# Nanobody substitutions at the interface with an anti-sigma factor antagonist

The target is an anti-sigma factor antagonist from Streptosporangiaceae.

Target sequence: MTTRLGVTVSHEATHTLVTLTGELDVISGERLSTVFGKLSEEGGTRLVVDASELTFCDSMGLRLLLEAHDRAVEAGGFMKLAGVRGVFRRILTVTGLHAAFPIYETLADALETLDD

Starting nanobody sequence: EVQLLESGGGEVQPGGSLRLSCAASGFTISDYIMSWYRQAPGKQREWVSIIFDSGFTFYAESVKGRFTISRDNAKNTLYLQMSSLRAEDTAVYYCARLDTEAFGDGPDTFLYWGQGTLVTVKP

Folding the sequences together gives this model.
């Protein structure tokens, strides 16, 4: 039985990597909300989200990502999205909401922007 | 039939304020994600602000702190309160409903657009 959403947190030297796998919706989003809340409490404000294995994102998922981005920026950090593709990429492009996030084609591209 | 009708546009001086309205029919606005977009002459349409069905709001960086999105569910109407207006805010403003309920390998996002209302901020 595959979980709907896999969330992996890796604490790196200059950032926190959050890797999303599967489907982000109202049910699975509570898990991600808890992860982002914990990261915020720990002072994690330099976030890189790898969405390359994210296969679905509904309006609740989008809201959670926007909320996390807003909190990180308010704290003087950032939230960068990497590997956005498929249906999720199309939604962001058609709606123009790709402008709400710093988005990169690959994780490597996002990591190259750190510290400057 | 889904319809969105924007109003409240007009000519203002820099630093002025306007409130745009978007009267919705054929659906209940509190059940959907609603947003404002704008299109300046000769430019691509760009996103301005969004209000989620939960009430969460978010803004493009260029308008944050100056614009406020809201809705009045009793009137089934979406608003954009604009203040500290600048010449670069001159555009036709569009109200939109975003249908993003299921995607996986399914159909594309649907956007329902209003007709637009012109806001002109004198240079």
């Amino acid at each position: 039985m595959t979980t709907r959403l896999g969330v992996t947190v890796s604490h790196e030297a200059t950032h926190t990597l959050v890797t999303l796998t599967g489907e982000l919706d109202v049910i699975s989003g509570e898990r991600l909300s808890t992860v982002f809340g914990k990261l915020s409490e720990e002072g994690g404000t330099r976030l890189v989200v790898d969405a390359s294995e994210l296969t679905f994102c509904d309006s609740m998922g989008l809201r959670l990502l926007l909320e996390a981005h807003d909190r990180a920026v308010e704290a003087g950090g950032f939230m960068k999205l990497a590997g956005v593709r498929g249906v999720f990429r199309r939604i962001l492009t058609v709606t123009g909401l790709h402008a709400a996030f710093p988005i990169y084609e690959t994780l490597a591209d996002a990591l190259e922007t750190l510290d400057d | 039939e889904v319809q969105l009708l924007e109003s409240g546009g007009g000519e203002v001086q820099p630093g002025g304020s306007l409130r745009l309205s978007c009267a919705a029919s054929g659906f209940t606005i509190s059940d959907y994600i609603m947003s404002w977009y704008r299109q300046a002459p000769g430019k691509q349409r760009e996103w301005v602000s969004i209000i989620f069905d939960s009430g969460f709001t978010f803004y493009a960086e260029s308008v944050k702190g100056r614009f406020t999105i809201s809705r009045d569910n009793a009137k089934n109407t979406l608003y954009l309160q604009m203040s500290s207006l600048r010449a670069e805010d001159t555009a036709v403003y569009y109200c939109a409903r975003l249908d993003t309920e299921a995607f996986g390998d399914g159909p594309d996002t649907f956007l329902y657009w209003g007709q637009g209302t012109l806001v002109t901020v004198k240079p």

Every structure and binding outcome described here is a computational prediction rather than a measurement.

## Design 1: F52M

In the starting design, Phe52 of the binder's CDR2 rests against target Leu62, Arg63 and Leu66. With methionine in its place, computed binding goes down sharply. The variant cannot be placed reliably on the target, so its contacts are unknown, but a flexible chain may cover this helical surface less well than a flat ring.

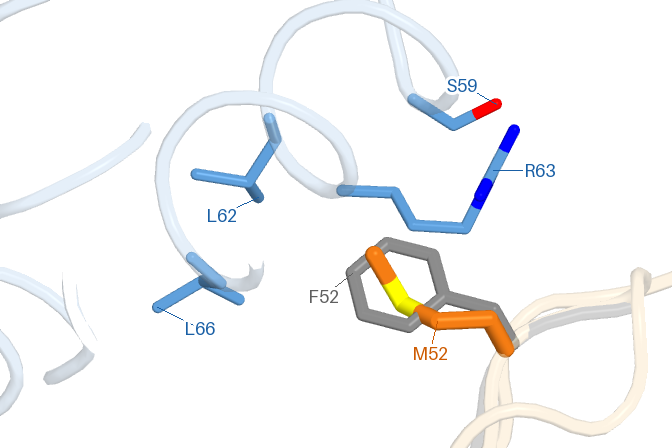
F52M, with the variant laid onto the earlier pose, showing the old side chain in gray, the new one in orange and target Ser59, Leu62, Arg63 and Leu66 in blue. In every panel, a dashed line is a polar contact in that particular model; the discussion ignores those that don't recur across predictions.

## Design 2: L111N

Leu111 in CDR3, which touches target Val94, becomes asparagine. The substitution is predicted to be very damaging, and the starting design stays in place. No dependable binding geometry emerges, although a polar amide is plausibly a poor partner for the nonpolar valine.

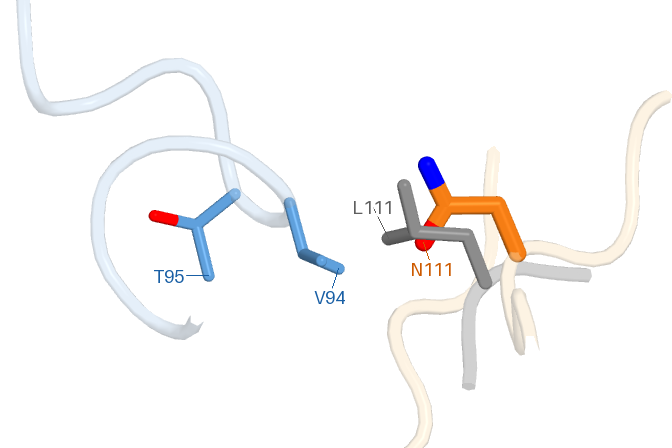
L111N beside target Val94 and Thr95.

## Design 3: F58W and E101L

F58W enlarges a CDR2 ring that lies against target Leu66, Asp70 and Ala100, while E101L changes a CDR3 residue with no lasting target contact. The modelled interaction gets weaker than that of the starting design. The arrangement of the complex is uncertain, and neither substitution can be blamed alone.

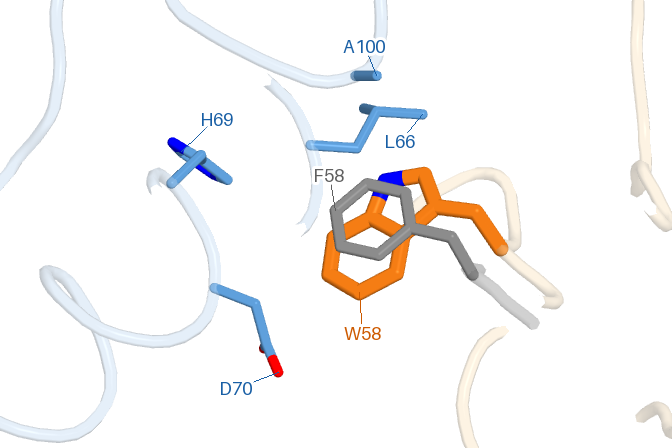
F58W with target Leu66, His69, Asp70 and Ala100.

## Design 4: I29V

Ile29 in CDR1 makes no consistent contact with the target, and valine shortens it by one carbon. Computed binding stays about level with the starting design. Valine also sits clear of the target, which probably explains the indifference, and it is not carried forward.

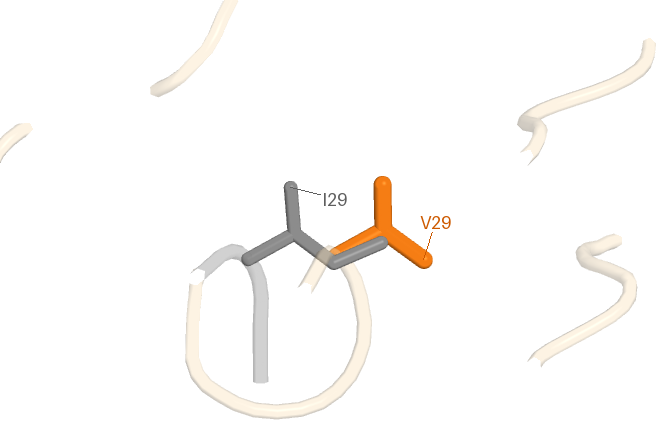
I29V, with no target residue close enough to be drawn.

## Design 5: F58S

Serine replaces binder Phe58, removing the ring that meets target Leu66, Asp70 and Ala100. The modelled interaction gets much stronger, making this the best design so far.

Ser58 forms a hydrogen bond to target Asp70, and binder Phe110 gains a contact with target Ile91. A carboxylate is generally better served by a hydrogen-bond donor than by a nonpolar ring, so this site seems to prefer a small polar residue. That reading also fits the result with bulky tryptophan, although a second substitution accompanies it.

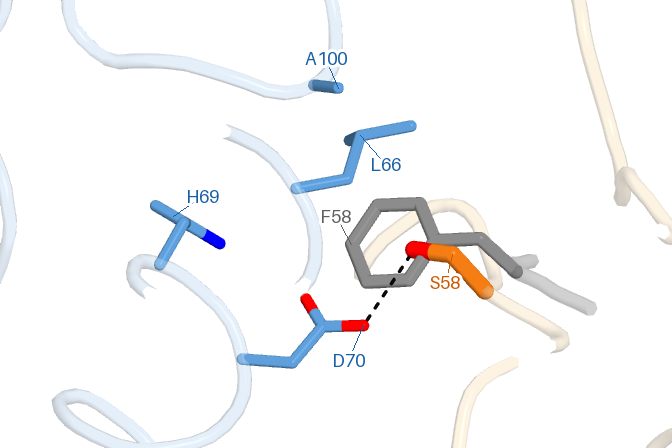
F58S with target Leu66, His69, Asp70 and Ala100.

## Design 6: T100E

With Ser58 in place, CDR3 residue Thr100, which touches target Ser59, becomes glutamate. The predicted effect is positive, and the substitution is kept.

Glu100 hydrogen-bonds to target Ser59 but also brings its negative charge near target Asp58. Elsewhere, binder Phe52 loses contact with target Leu62, and binder Phe110 with target Ile91 and Val94. The new hydrogen bond may outweigh these costs, though the contacts alone do not settle the balance.

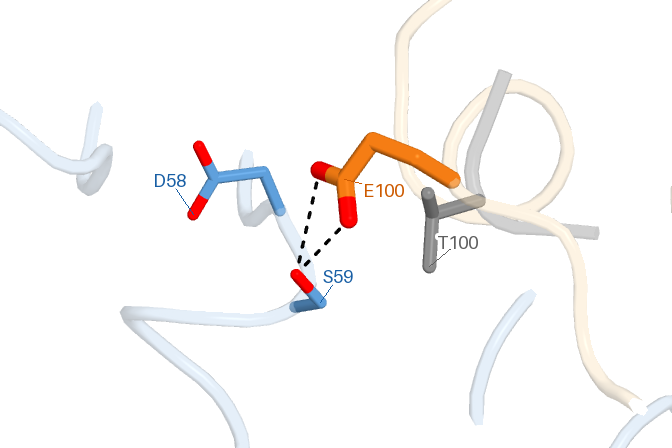
T100E next to target Asp58 and Ser59.

## Design 7: D105G and P107E

Asp105 and Pro107, both in CDR3 and neither in steady contact with the target, become glycine and glutamate. The pair is predicted to be tolerated, with no clear gain, so Design 6 remains the best design so far. Gly105 only grazes target Val87 and Arg90, and Glu107 finds no regular partner, suggesting that these positions contribute little directly.

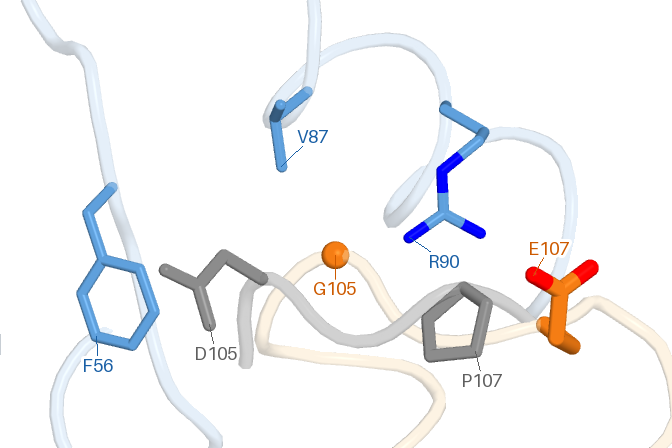
D105G and P107E with target Phe56, Val87 and Arg90.

## Design 8: D99N and G104Y

In CDR3, D99N removes the charge from a residue with no stable target contact. G104Y adds a large side chain where glycine only brushes target Phe56 and Ile91. Computed binding goes up, and both substitutions are carried forward.

Tyr104 lies against target Phe56 and Asp58 and hydrogen-bonds to the aspartate, while Asn99 still has no steady partner. Binder Ile50, Phe52 and Phe110 pick up target Leu97, Leu62 and Arg90, respectively, and binder Glu100 is no longer close to the charge of target Asp58. Binder Trp47 and Leu98 lose contacts with target Gly96 and Thr95. Tyrosine is the more obvious contributor, but this design alone cannot separate the two substitutions.

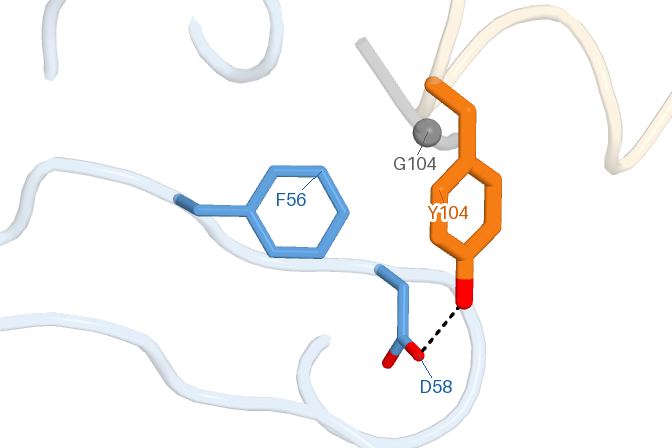
G104Y with target Phe56 and Asp58.

## Design 9: Y104G

Binder Tyr104, which engages target Phe56 and Asp58, returns to glycine while Asn99 stays. The modelled interaction gets weaker than in Design 8, so tyrosine is retained. Gly104 has no lasting target contact, and a new one between binder Ser58 and target Leu66 does not compensate. This comparison isolates the tyrosine, whose value probably comes from covering the target loop and hydrogen-bonding to it.

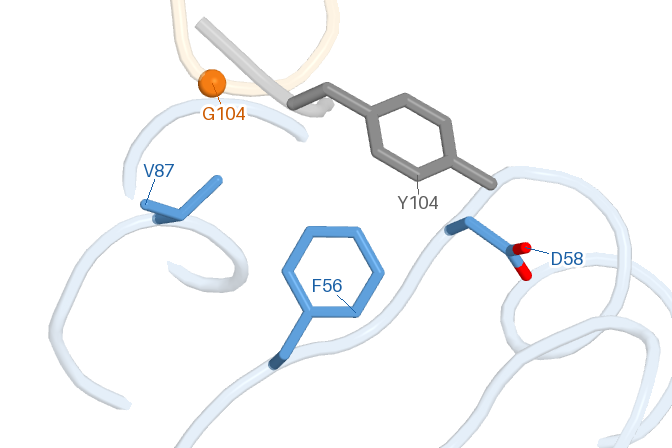
Y104G with target Phe56, Asp58 and Val87.

## Design 10: F103L

Phe103 in CDR3 reaches target Asp58, Ser59, Phe88 and Ile91. Exchanging it for leucine has a negative predicted effect relative to Design 8.

Leu103 keeps only the contact with Ile91. Binder Phe110 and Leu111 also part from target Ile91 and Thr95, although binder Trp47 regains target Gly96. Hydrophobicity alone appears insufficient here, with the breadth of the ring needed to span the site.

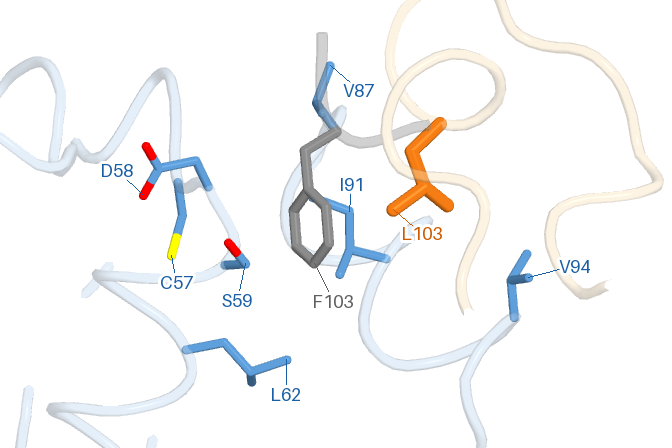
F103L among target residues including Asp58, Ser59, Leu62 and Ile91.

## Design 11: I50L

Ile50 in CDR2 touches target Leu97, and leucine offers the same volume with different branching. Computed binding goes down, leaving Design 8 as the best design so far.

Leu50 still meets target Leu97 and binder Trp47 gains target Ala99, but the hydrogen bond from binder Ser58 to target Asp70 disappears. The altered shape may shift the binder enough to disturb that bond.

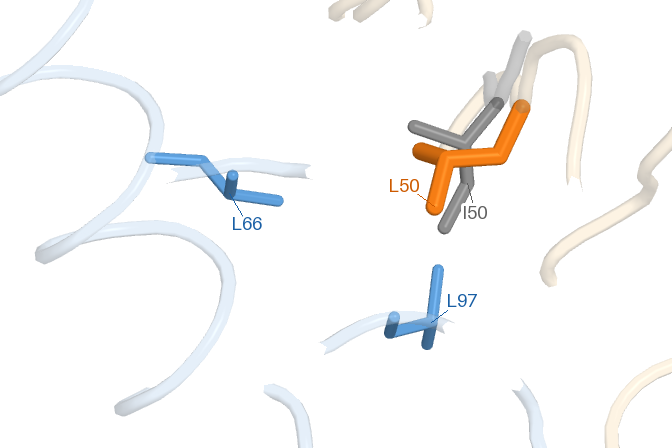
I50L near target Leu66 and Leu97.

## Design 12: I33T

Threonine replaces Ile33, a CDR1 residue in marginal contact with target Ser59. The predicted effect is neutral, and the substitution is not adopted.

Thr33 makes no consistent target contact. Binder Ser58 gains target Leu66 and binder Phe103 gains target Phe56 and Leu62, while binder Ile50, Phe52 and Glu100 give up some packing. These changes may roughly cancel.

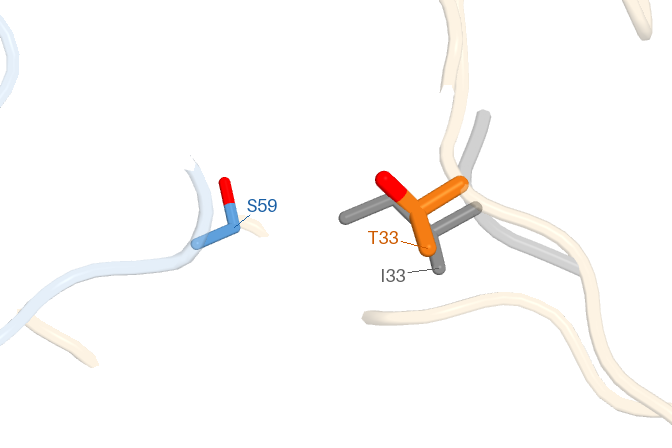
I33T beside target Ser59.

## Design 13: L98P

Leu98, near the start of CDR3, makes only glancing contact with target Thr95 in Design 8. Proline at this position is predicted to be highly damaging.

Pro98 just reaches target Val94. Binder Glu100 loses its hydrogen bond and packing with target Ser59. Framework Tyr37 loses its packing against target Thr95 and gains a hydrogen bond to the backbone of target Gly96, while binder Ser58 picks up target Leu66. Proline restricts the backbone and lacks an amide hydrogen, so it probably distorts the base of the loop.

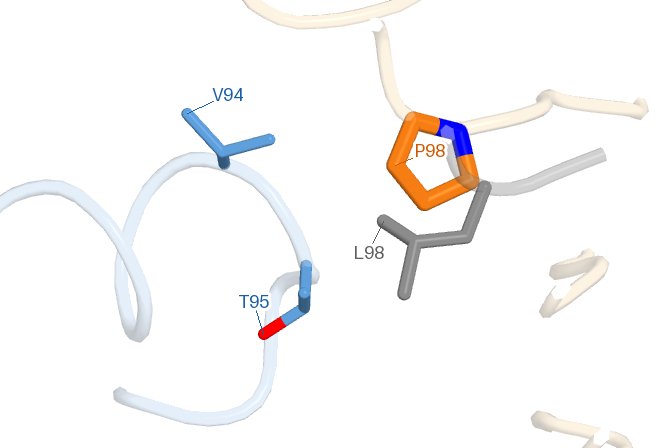
L98P with target Val94 and Thr95.

## Design 14: F56I

The binder's own Phe56, in CDR2, lies across target Arg63, Leu66 and Glu67. When it becomes isoleucine, the modelled interaction gets far weaker than in Design 8. Ile56 retains only Glu67, although binder Ser58 now touches target Leu66. The shorter, branched side chain seems unable to cover the helix as the ring does.

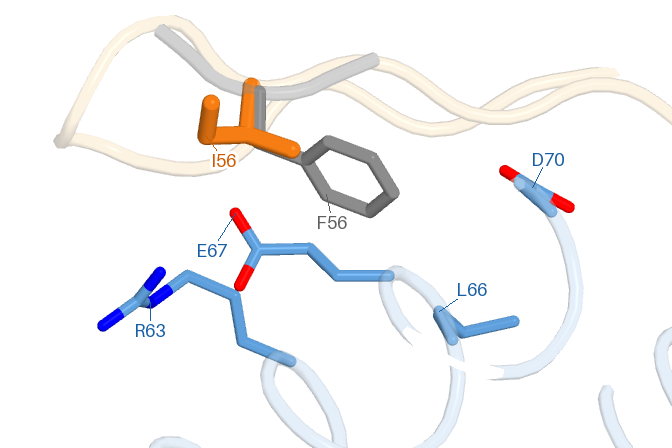
F56I with target Arg63, Leu66, Glu67 and Asp70.

## Design 15: F56H and E100F

Histidine replaces binder Phe56, the partner of target Arg63, Leu66 and Glu67, and phenylalanine replaces binder Glu100, which hydrogen-bonds to target Ser59. Compared with Design 8, the predicted effect is negative.

His56 keeps target Arg63 and Glu67 and hydrogen-bonds to Asp70, but no longer covers Leu66. Phe100 contacts target Asp58, Ser59, Leu62 and Ile91 without the former hydrogen bond. Among other shifts, binder Phe103 leaves target Asp58 and Ser59 and gains Val94. Poorer cover of the leucine or competition between the CDR3 rings could be responsible, but neither substitution is tested alone.

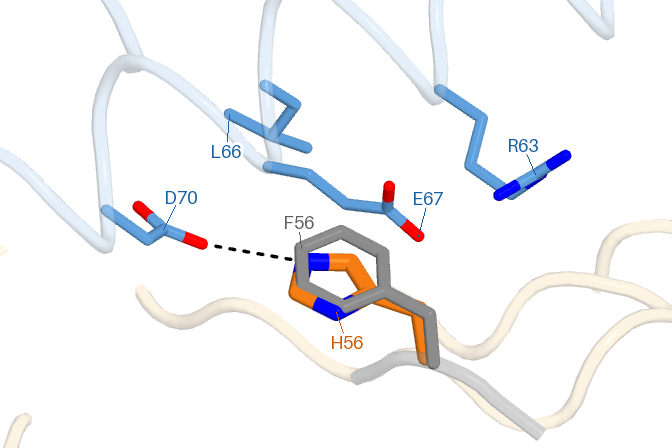
F56H with target Arg63, Leu66, Glu67 and Asp70.

## Design 16: F52M and Y104G

Two rings are removed from Design 8: binder Phe52, which contacts target Leu62, Arg63 and Leu66, and binder Tyr104, which engages target Phe56 and Asp58. Computed binding goes down steeply.

Met52 lies against target Arg63, Leu66 and Glu67, missing Leu62, and Gly104 has no steady partner. Binder Phe56 trades target Arg63 and Leu66 for Asp70. A new salt bridge between binder Glu100 and target Arg63 does not offset the losses. Each substitution is also predicted to be damaging alone, so both probably contribute.

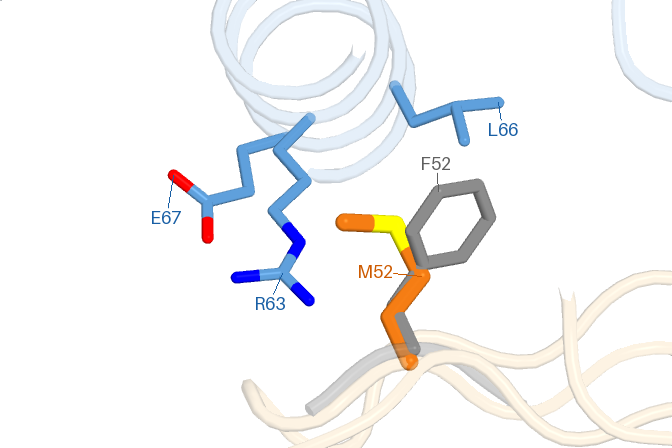
F52M, with the old binder laid onto the new pose, beside target Arg63, Leu66 and Glu67.

## The best design and what the predictions favor

Design 8 is the best overall. It carries F58S, D99N, T100E and G104Y, and its modelled interaction is much stronger than that of the starting design, with a confidently predicted interface.

Final nanobody sequence: EVQLLESGGGEVQPGGSLRLSCAASGFTISDYIMSWYRQAPGKQREWVSIIFDSGFTSYAESVKGRFTISRDNAKNTLYLQMSSLRAEDTAVYYCARLNEEAFYDGPDTFLYWGQGTLVTVKP

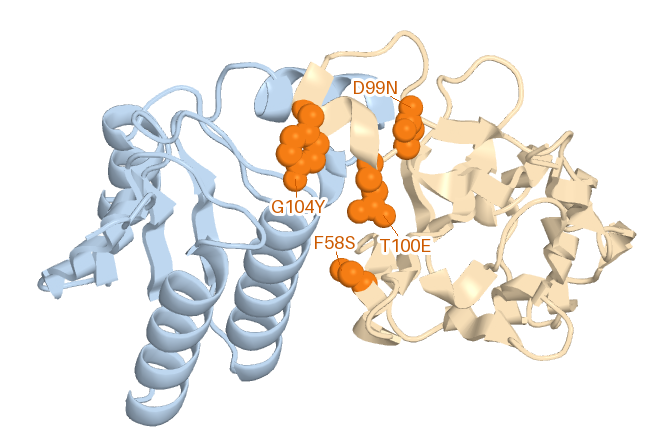
The whole final complex, with the target in pale blue, the binder in pale orange and the side chains that differ from the start as orange spheres.

Along the target helix bearing Leu62, Arg63, Leu66 and Glu67, the predictions favor broad aromatic side chains, supplied by binder Phe52 and Phe56. Beside target Asp70 they favor a small hydrogen-bond donor, binder Ser58, over a ring.

In CDR3, they favor Phe103 spanning target Asp58, Ser59, Phe88 and Ile91, Tyr104 against target Phe56 and Asp58, and Glu100 as a hydrogen-bond partner for target Ser59. Binder Phe110 and Leu111 provide nonpolar cover for the target helix from Arg90 to Thr95. Binder Ile50 meets target Leu97, and framework Tyr37 and Trp47, neither of them varied, complete the interface at target Thr95, Leu97 and Ala100.

The predictions argue against removing the rings at binder positions 52, 56, 103 and 104, changing Ile50 to leucine, replacing Leu111 with polar asparagine, or placing proline at position 98. The peripheral substitutions at positions 29, 33, 105 and 107 make little computed difference.